# Substitutions in a minibinder against a bacterial GIY-YIG domain-containing protein

The starting design is a 91-residue minibinder of helices and strands that has no well-defined position on its target, a bacterial GIY-YIG domain-containing protein. All structures and effects on binding described here are computed, and none has been tested experimentally.

Target sequence: MAYFVYILRTSSNTLYTGQTSNLGRRLKDHKEKSSRSAKYIRYFPSFELVYTETFPSRIGAMRRELQLKRWPKAKKEALISSDLKLLKEL

Starting design: SILRVYIDNDDKDEVARIIAKALLELPNYPALVITLRANGKRATMPIVYDPNATIEDYVDAMAEQLAAFGVLGLSKEEVRRKLLEKARELQ

Folding the sequences together gives this model.
Amino acid sequence: MAYFVYILRTSSNTLYTGQTSNLGRRLKDHKEKSSRSAKYIRYFPSFELVYTETFPSRIGAMRRELQLKRWPKAKKEALISSDLKLLKEL
Amino acid sequence: SILRVYIDNDDKDEVARIIAKALLELPNYPALVITLRANGKRATMPIVYDPNATIEDYVDAMAEQLAAFGVLGLSKEEVRRKLLEKARELQ
Repeated sequence: MAYFVYILRTSSNTLYTGQTSNLGRRLKDHKEKSSRSAKYIRYFPSFELVYTETFPSRIGAMRRELQLKRWPKAKKEALISSDLKLLKEL
Repeated sequence: SILRVYIDNDDKDEVARIIAKALLELPNYPALVITLRANGKRATMPIVYDPNATIEDYVDAMAEQLAAFGVLGLSKEEVRRKLLEKARELQ
């Protein structure tokens, strides 16, 4: 079973980092703005999935999610764009 | 060294062929990073090599990600079927 870390870009151009074992269901929850959706995401009119990572374990995905949540936006943008030189500098 | 694959192509069959080839080569590397541009959308998908995973496991994870991104306009099952088809053709 695979676990995913993902990044959403909101309609206000902010970034949200999450973790799930089921991307399709999690994105549906966010899009429908259900009670299971993140409070932050429900505030915005829309969002787009811009990044995913796959992990063999939940703990690995959880560690990565926490790491990415602490990154400044510019560093996450470098990760999203696959700019390894810029990412290394940030 | 990490296997890096950049794809800029709207052709679903060609994209699937390139991805399937990369997944088959993945055991020779510690990780794979796929950057895909298609249909005005972009997806970046790193995958860490797991010696306990099968090609079907990677295909399932890739299909879920590609369907979630929507870059190919295909459902998870359509992507999965296409990737497995191309993987068998390449073996």

Each variant is made from, and compared with, the parent sequence, meaning the best design up to that point. Residues belong to the binder unless marked as the target's.

## The binder's strands

The T44V/V48P variant is predicted to bind more strongly than the starting design. The binder now takes up a defined position, with strand 3 placing V44 against target Y51 and P48 against target M1 and T54. Nonpolar packing plausibly anchors the strand, although neither substitution can be credited separately. Both are carried forward.

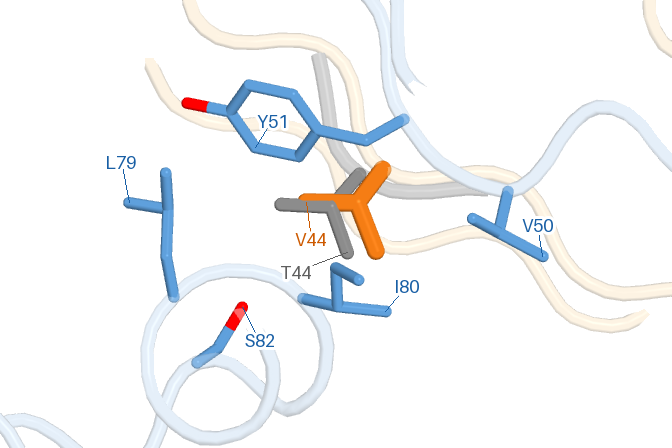
T44V near target Y51 and I80, with the old side chain in gray, the new one in orange and target residues in blue. Throughout, dashed lines are the polar contacts of just the one model drawn; the text counts only contacts that most of the models share.

Of the parent sequence and the T35V variant, the better predicted binder is the variant. This strand 2 position only grazes target S82, whether it carries a hydroxyl or a methyl in its place, so the contacts do not explain the gain. V35 is retained.

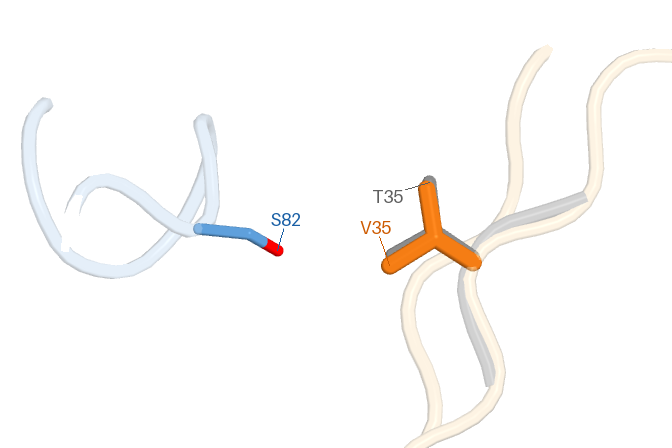
T35V beside target S82.

## Helix 2 and the strands alongside

Relative to the parent sequence, F69H/V79A is expected to bind far worse. F69 in helix 2 lies on target L49, V50, Y51 and T52, while V79 in helix 3 makes no consistent target contact. The variant cannot be placed reliably, leaving it unclear whether the altered ring or a disturbance of the binder's own fold is responsible.

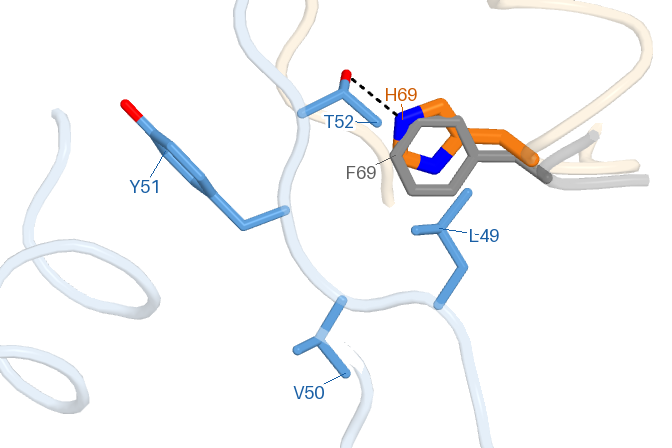
F69H with target L49, V50, Y51 and T52.

When R42T is modeled, the complex is strongly destabilized. R42 in strand 3 rests on target S81 and hydrogen bonds to the backbone of target I80 and S81. Threonine touches target L84 instead, and is probably too short to replace those bonds. I47 also leaves target T54, and new hydrogen bonds to that residue from Q65 and the P46 backbone do not compensate.

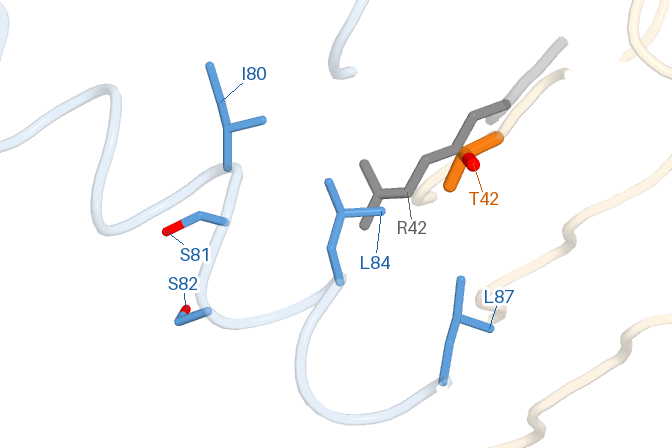
R42T near target I80, S81 and L84.

The predicted consequence of R4A/I47L/E64K is greatly weakened binding. In the parent sequence, R4 touches target L84, I47 touches target T54, and E64 lies against target F4 and L23, hydrogen bonding to the latter's backbone. The variant has no settled binding mode. Lysine's side chain cannot accept a hydrogen bond, which may contribute alongside the other substitutions.

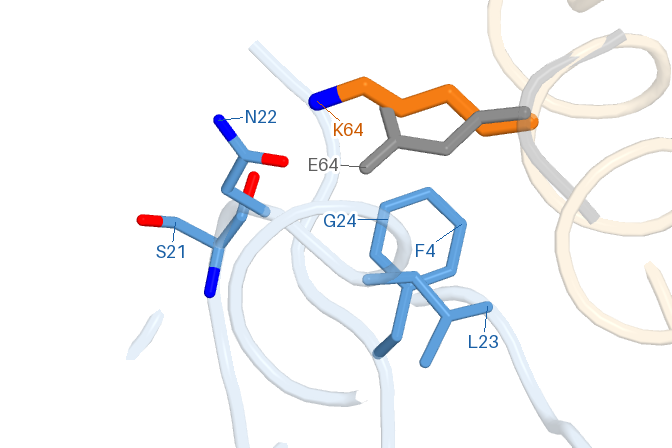
E64K near target F4 and L23, with the variant superimposed on the parent's pose.

For E64D/Q65K, computed binding is much weaker than that of the parent sequence. These helix 2 neighbors both contact target F4 in the parent, where E64 bonds to the target L23 backbone and Q65 to target T52. Shortening one and charging the other may disrupt this arrangement, but no dependable complex is available to show how.

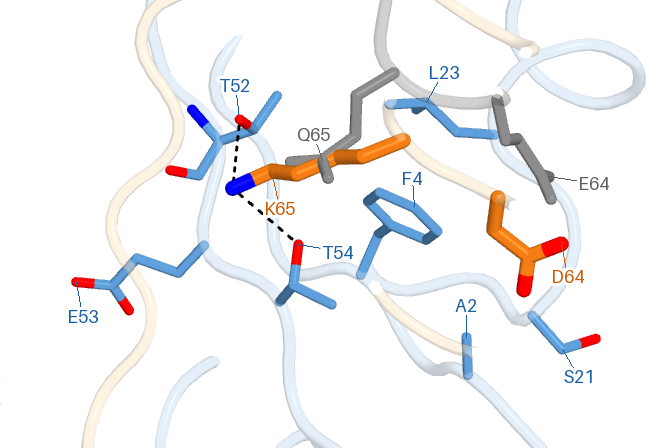
Q65K and E64D with target F4, L23 and T52.

## Along the target strand from L49 to T54

Between the parent sequence and S1Q/P46K/F69H, the variant is by far the better predicted binder. Whereas P46 simply rests on target Y51 and E53, K46 forms backbone-to-backbone hydrogen bonds with target T52 and T54 and a salt bridge with target E53, despite the nearby positive charge of target R64. Replacing proline frees a backbone NH, which probably helps the strands pair.

H69 keeps the packing of phenylalanine and adds a hydrogen bond to target T52, so histidine is compatible with this site despite the F69H/V79A result. A61 moves from target F4 to T54, and position 1 has no lasting contact before or after. The individual contributions are unresolved, and all three substitutions enter the parent sequence.

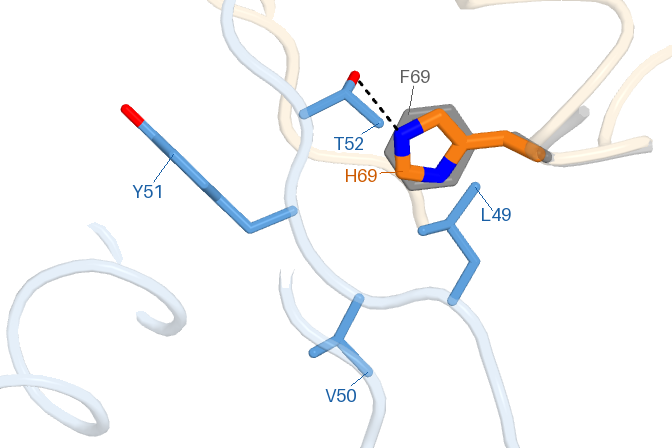
F69H against target L49, V50, Y51 and T52.

Compared with this parent sequence, V44I/Y58Q/E64L is predicted to bind far worse. I44 keeps the strand pairing and also reaches target I80, but Q58 loses the tyrosine's contact with target M1. L64 retains target F4 while giving up both packing and hydrogen bonding at target L23. I47 and P48 lose contacts too, and together these losses probably outweigh the gains, which include a Y6 bond to target S82.

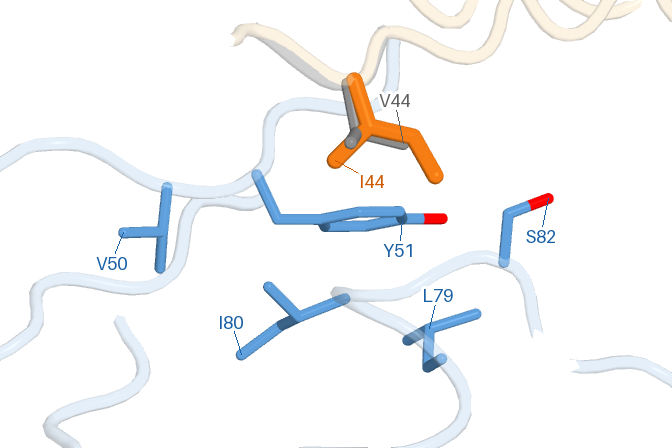
V44I near target Y51 and I80.

Modeling H69Y leaves the stability of the complex about the same. Tyrosine covers the same target residues, keeps the bond to target T52 and adds bonds to the backbone of target Y51 and T52. Losses elsewhere may offset this, since the K46 salt bridge disappears and I47 and A61 leave target T54. The parent sequence keeps H69.

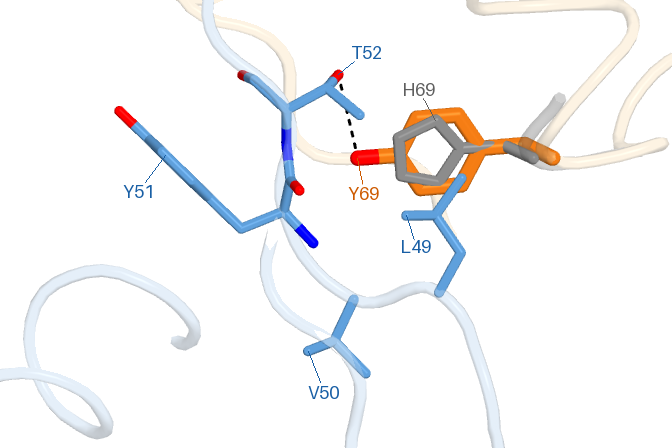
H69Y with target L49, V50, Y51 and T52.

The expected result of K46F/D50E/A68M is much weaker binding. F46 preserves the backbone pairing but cannot form a salt bridge with target E53. Loop residue 50 moves from target M1 to P56, and Y58 also loses target M1. Where A68 touches only target L23, methionine extends to target G24 and L27. Lost charge pairing, looser packing on target M1 or crowding at position 68 could each contribute.

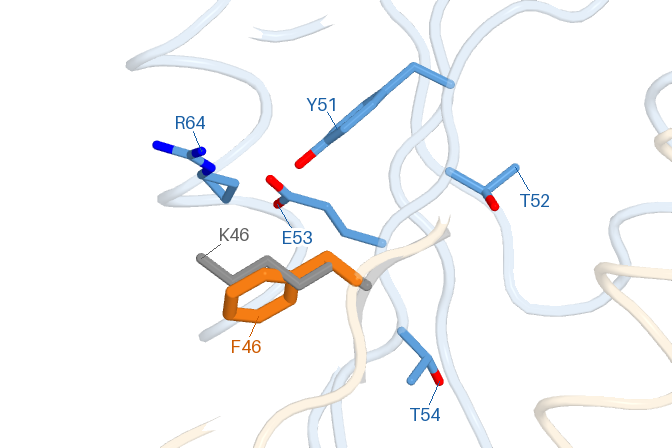
K46F near target E53 and R64.

Binding of the P48L variant is predicted to be weaker than that of the parent sequence. Leucine contacts target F55 in place of target M1 and T54, and Q65 replaces A61 against target T54. The compact, rigid proline ring seems to suit this part of strand 3 better than a longer nonpolar side chain.

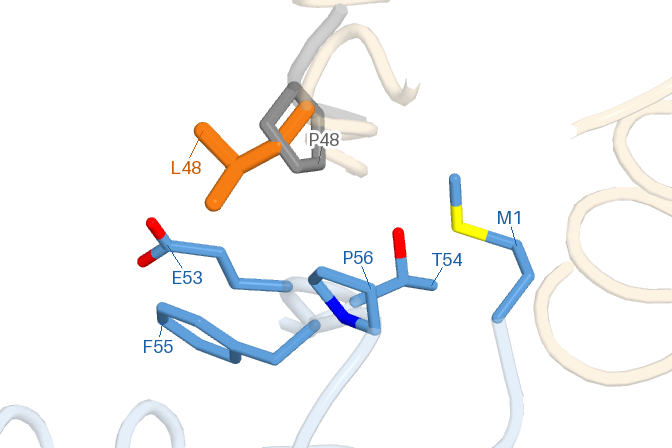
P48L with target M1, T54 and F55.

Of the parent sequence and V44K/K46T, the parent is the better modeled binder. Both positions keep their backbone pairing. K44 adds hydrogen bonds to the backbone of target L79 and S81, but R42 loses its bond to the latter, suggesting competition for the same site. T46 gains a bond to target Y51 and forfeits the salt bridge with target E53.

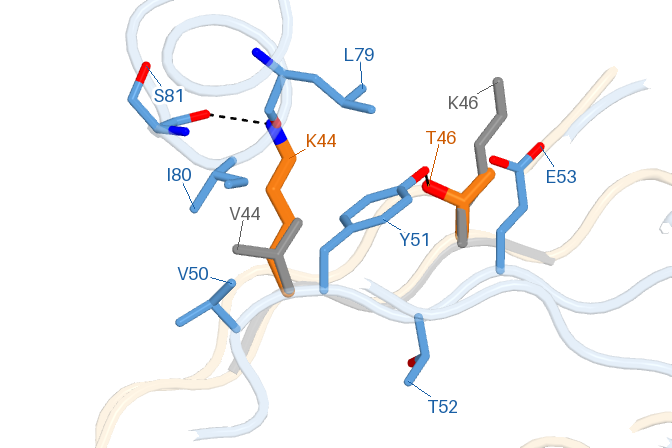
V44K and K46T near target Y51, E53, L79 and S81.

## Helix 2 at the target's N-terminus and L23

Relative to the parent sequence, P48F/E64D/Q65S is expected to bind much less well. F48 makes a backbone bond with target T54 but, like leucine, trades packing on target M1 and T54 for target F55. D64 keeps the glutamate's contacts and adds a bond to the target G24 backbone, while S65 still bonds to target T52 but no longer reaches target F4. Reduced packing is a plausible cause, compounded by loss of the K46 salt bridge and of the Y58 contact with target M1.

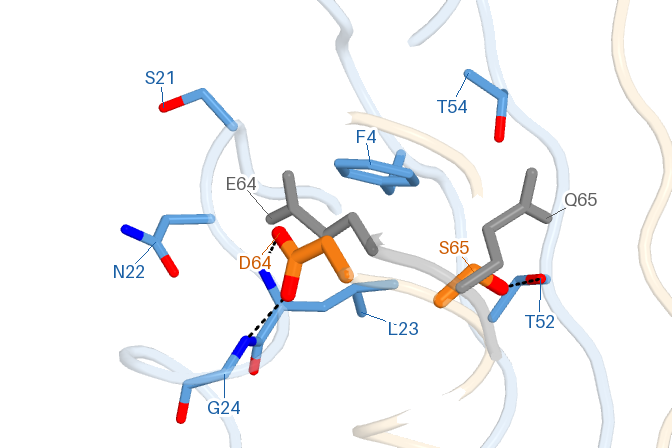
E64D and Q65S with target F4, L23, G24 and T52.

With A61M, the modeled complex is destabilized. Alanine sits against target M1 and T54, whereas methionine touches target A2 and T54. The larger side chain appears to displace its neighbors, as I47 loses target T54 and both P48 and Y58 lose target M1.

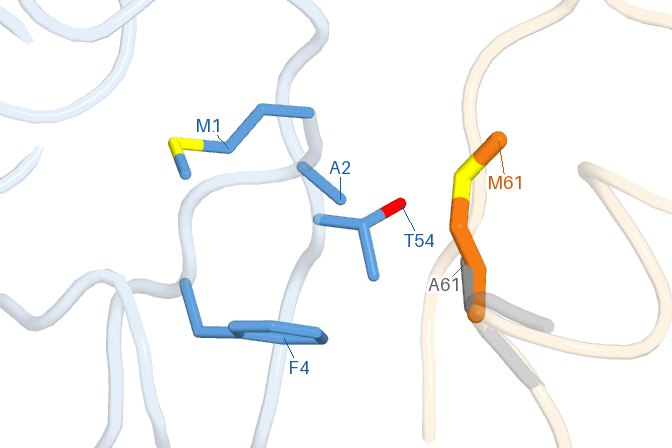
A61M among target M1, A2, F4 and T54.

The computed effect of A53L/E64Q/A68K is a large loss of binding. Loop residue A53 has no persistent target contact in the parent sequence, while E64 and A68 both meet target L23. Removing a negative charge and adding a bulky positive one beside that leucine may be unfavorable, but the variant's placement is too uncertain to confirm this.

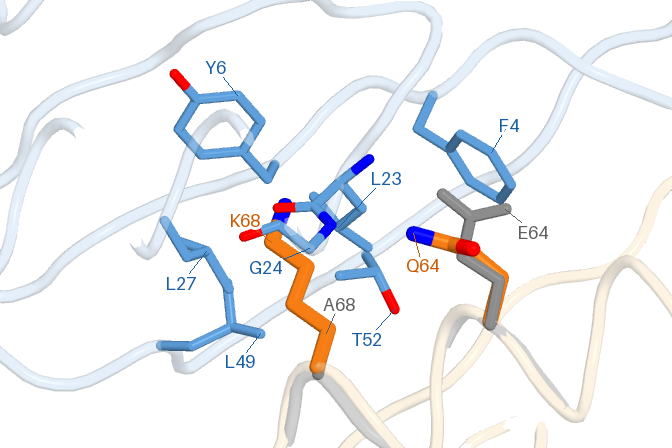
E64Q and A68K near target F4, L23 and L27, with the variant overlaid on the parent's pose.

For D57W, predicted binding is on par with that of the parent sequence. Aspartate only brushes target M1, whereas tryptophan spreads over target A2, T54, F55 and P56, and Q65 gains a bond to target T54. However, P48 and Y58 lose target M1, so the new packing may merely replace the old. D57W is not carried forward.

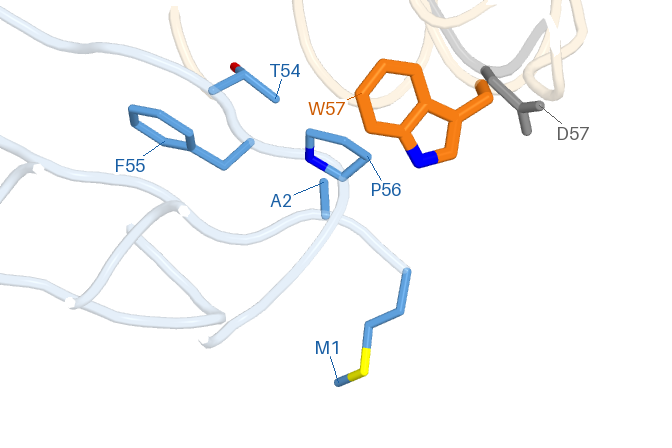
D57W with target M1, A2, T54, F55 and P56.

## Strand 3 from position 42 to 46

Between R42K/M45P and the parent sequence, the predictions strongly favor the parent. K42 keeps the charge but loses the arginine's bonds to target I80 and S81, and P45 loses a marginal contact with target T52. The binder shifts, separating V44 from target Y51 and T52, and R4 from target L84. Loss of the guanidinium group, distortion of the strand by proline, or both could be responsible.

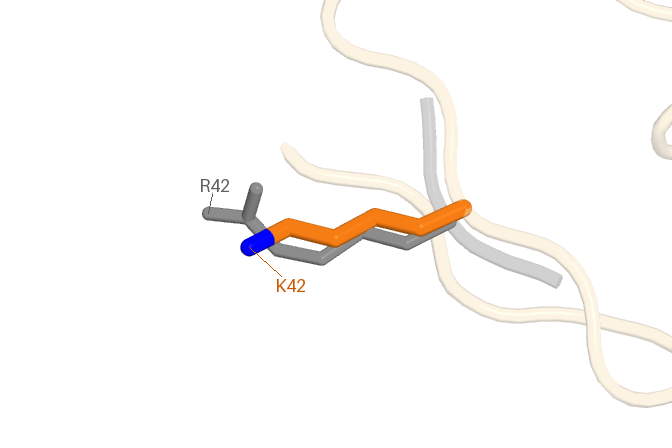
R42K with the parent binder superimposed on the new pose and no target residue near enough to be drawn.

Against the parent sequence, R42L/K46F is predicted to bind far worse. L42 makes no sustained target contact, and F46 again keeps the backbone pairing without the salt bridge. A new R4 bond to target S82 does not compensate. Given the R42T result, losing the arginine's bonds to the target backbone is a likely contributor.

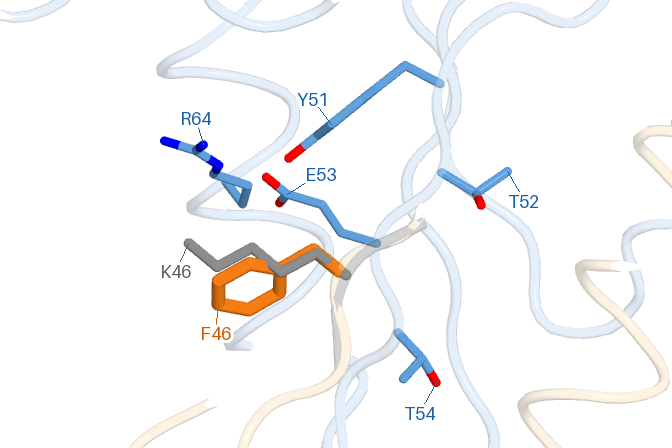
K46F with target T52, E53, T54 and R64.

When K46I/A53D/E64Q is modeled, the complex is severely destabilized. Isoleucine cannot pair its side chain with the charge of target E53, glutamine removes the carboxylate near target L23, and aspartate adds charge at a loop position with no regular target contact. No clear binding mode emerges, so these effects cannot be separated.

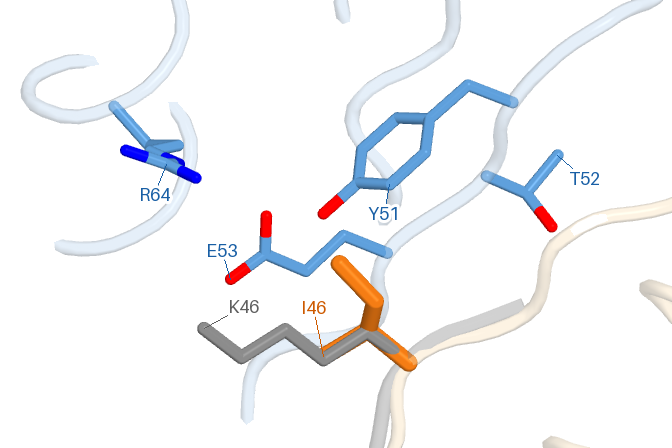
K46I near target E53 and R64, with the variant placed on the parent's pose.

## The interface as a whole

The best design carries S1Q, T35V, T44V, P46K, V48P and F69H. It has a well-defined modeled interface and is predicted to bind far better than the starting design.

Final sequence: QILRVYIDNDDKDEVARIIAKALLELPNYPALVIVLRANGKRAVMKIPYDPNATIEDYVDAMAEQLAAHGVLGLSKEEVRRKLLEKARELQ

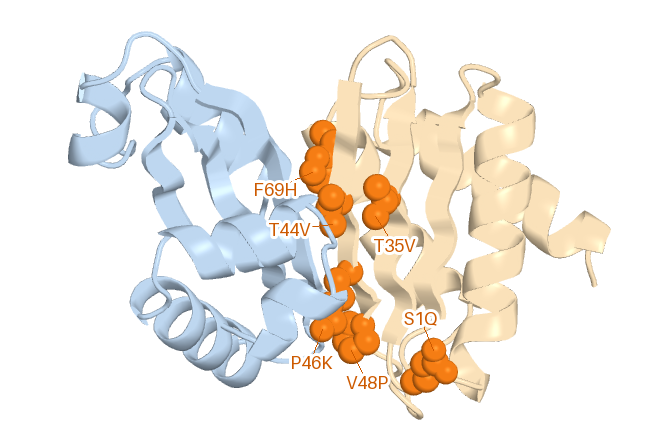
The final complex, with the target in pale blue, the binder in pale orange and side chains that differ from the start as orange spheres.

The predictions favor a binder whose strand 3 pairs with the backbone of target T52 and T54 through positions 44 and 46. Along that strand they favor arginine at 42 to reach the backbone of target I80 and S81, valine at 44 against target Y51, lysine at 46 beside target E53, and proline at 48 against target M1 and T54. Valine is also preferred to threonine at 35, for reasons the contacts do not reveal.

On helix 2, the favored arrangement has small residues at 61 and probably 68, with E64 and Q65 covering target F4 while hydrogen bonding to target L23 and T52, respectively. Position 69 suits an aromatic ring that can hydrogen bond, either histidine or tyrosine. The preferences at 44, 46, 64, 65 and 68 rest only on combined substitutions and are less certain.

The predictions argue against replacing R42 or E64, enlarging residues 48 or 61, and possibly placing proline in the middle of the pairing strand. Added contacts bring no expected benefit here when they come at the expense of the packing around target M1.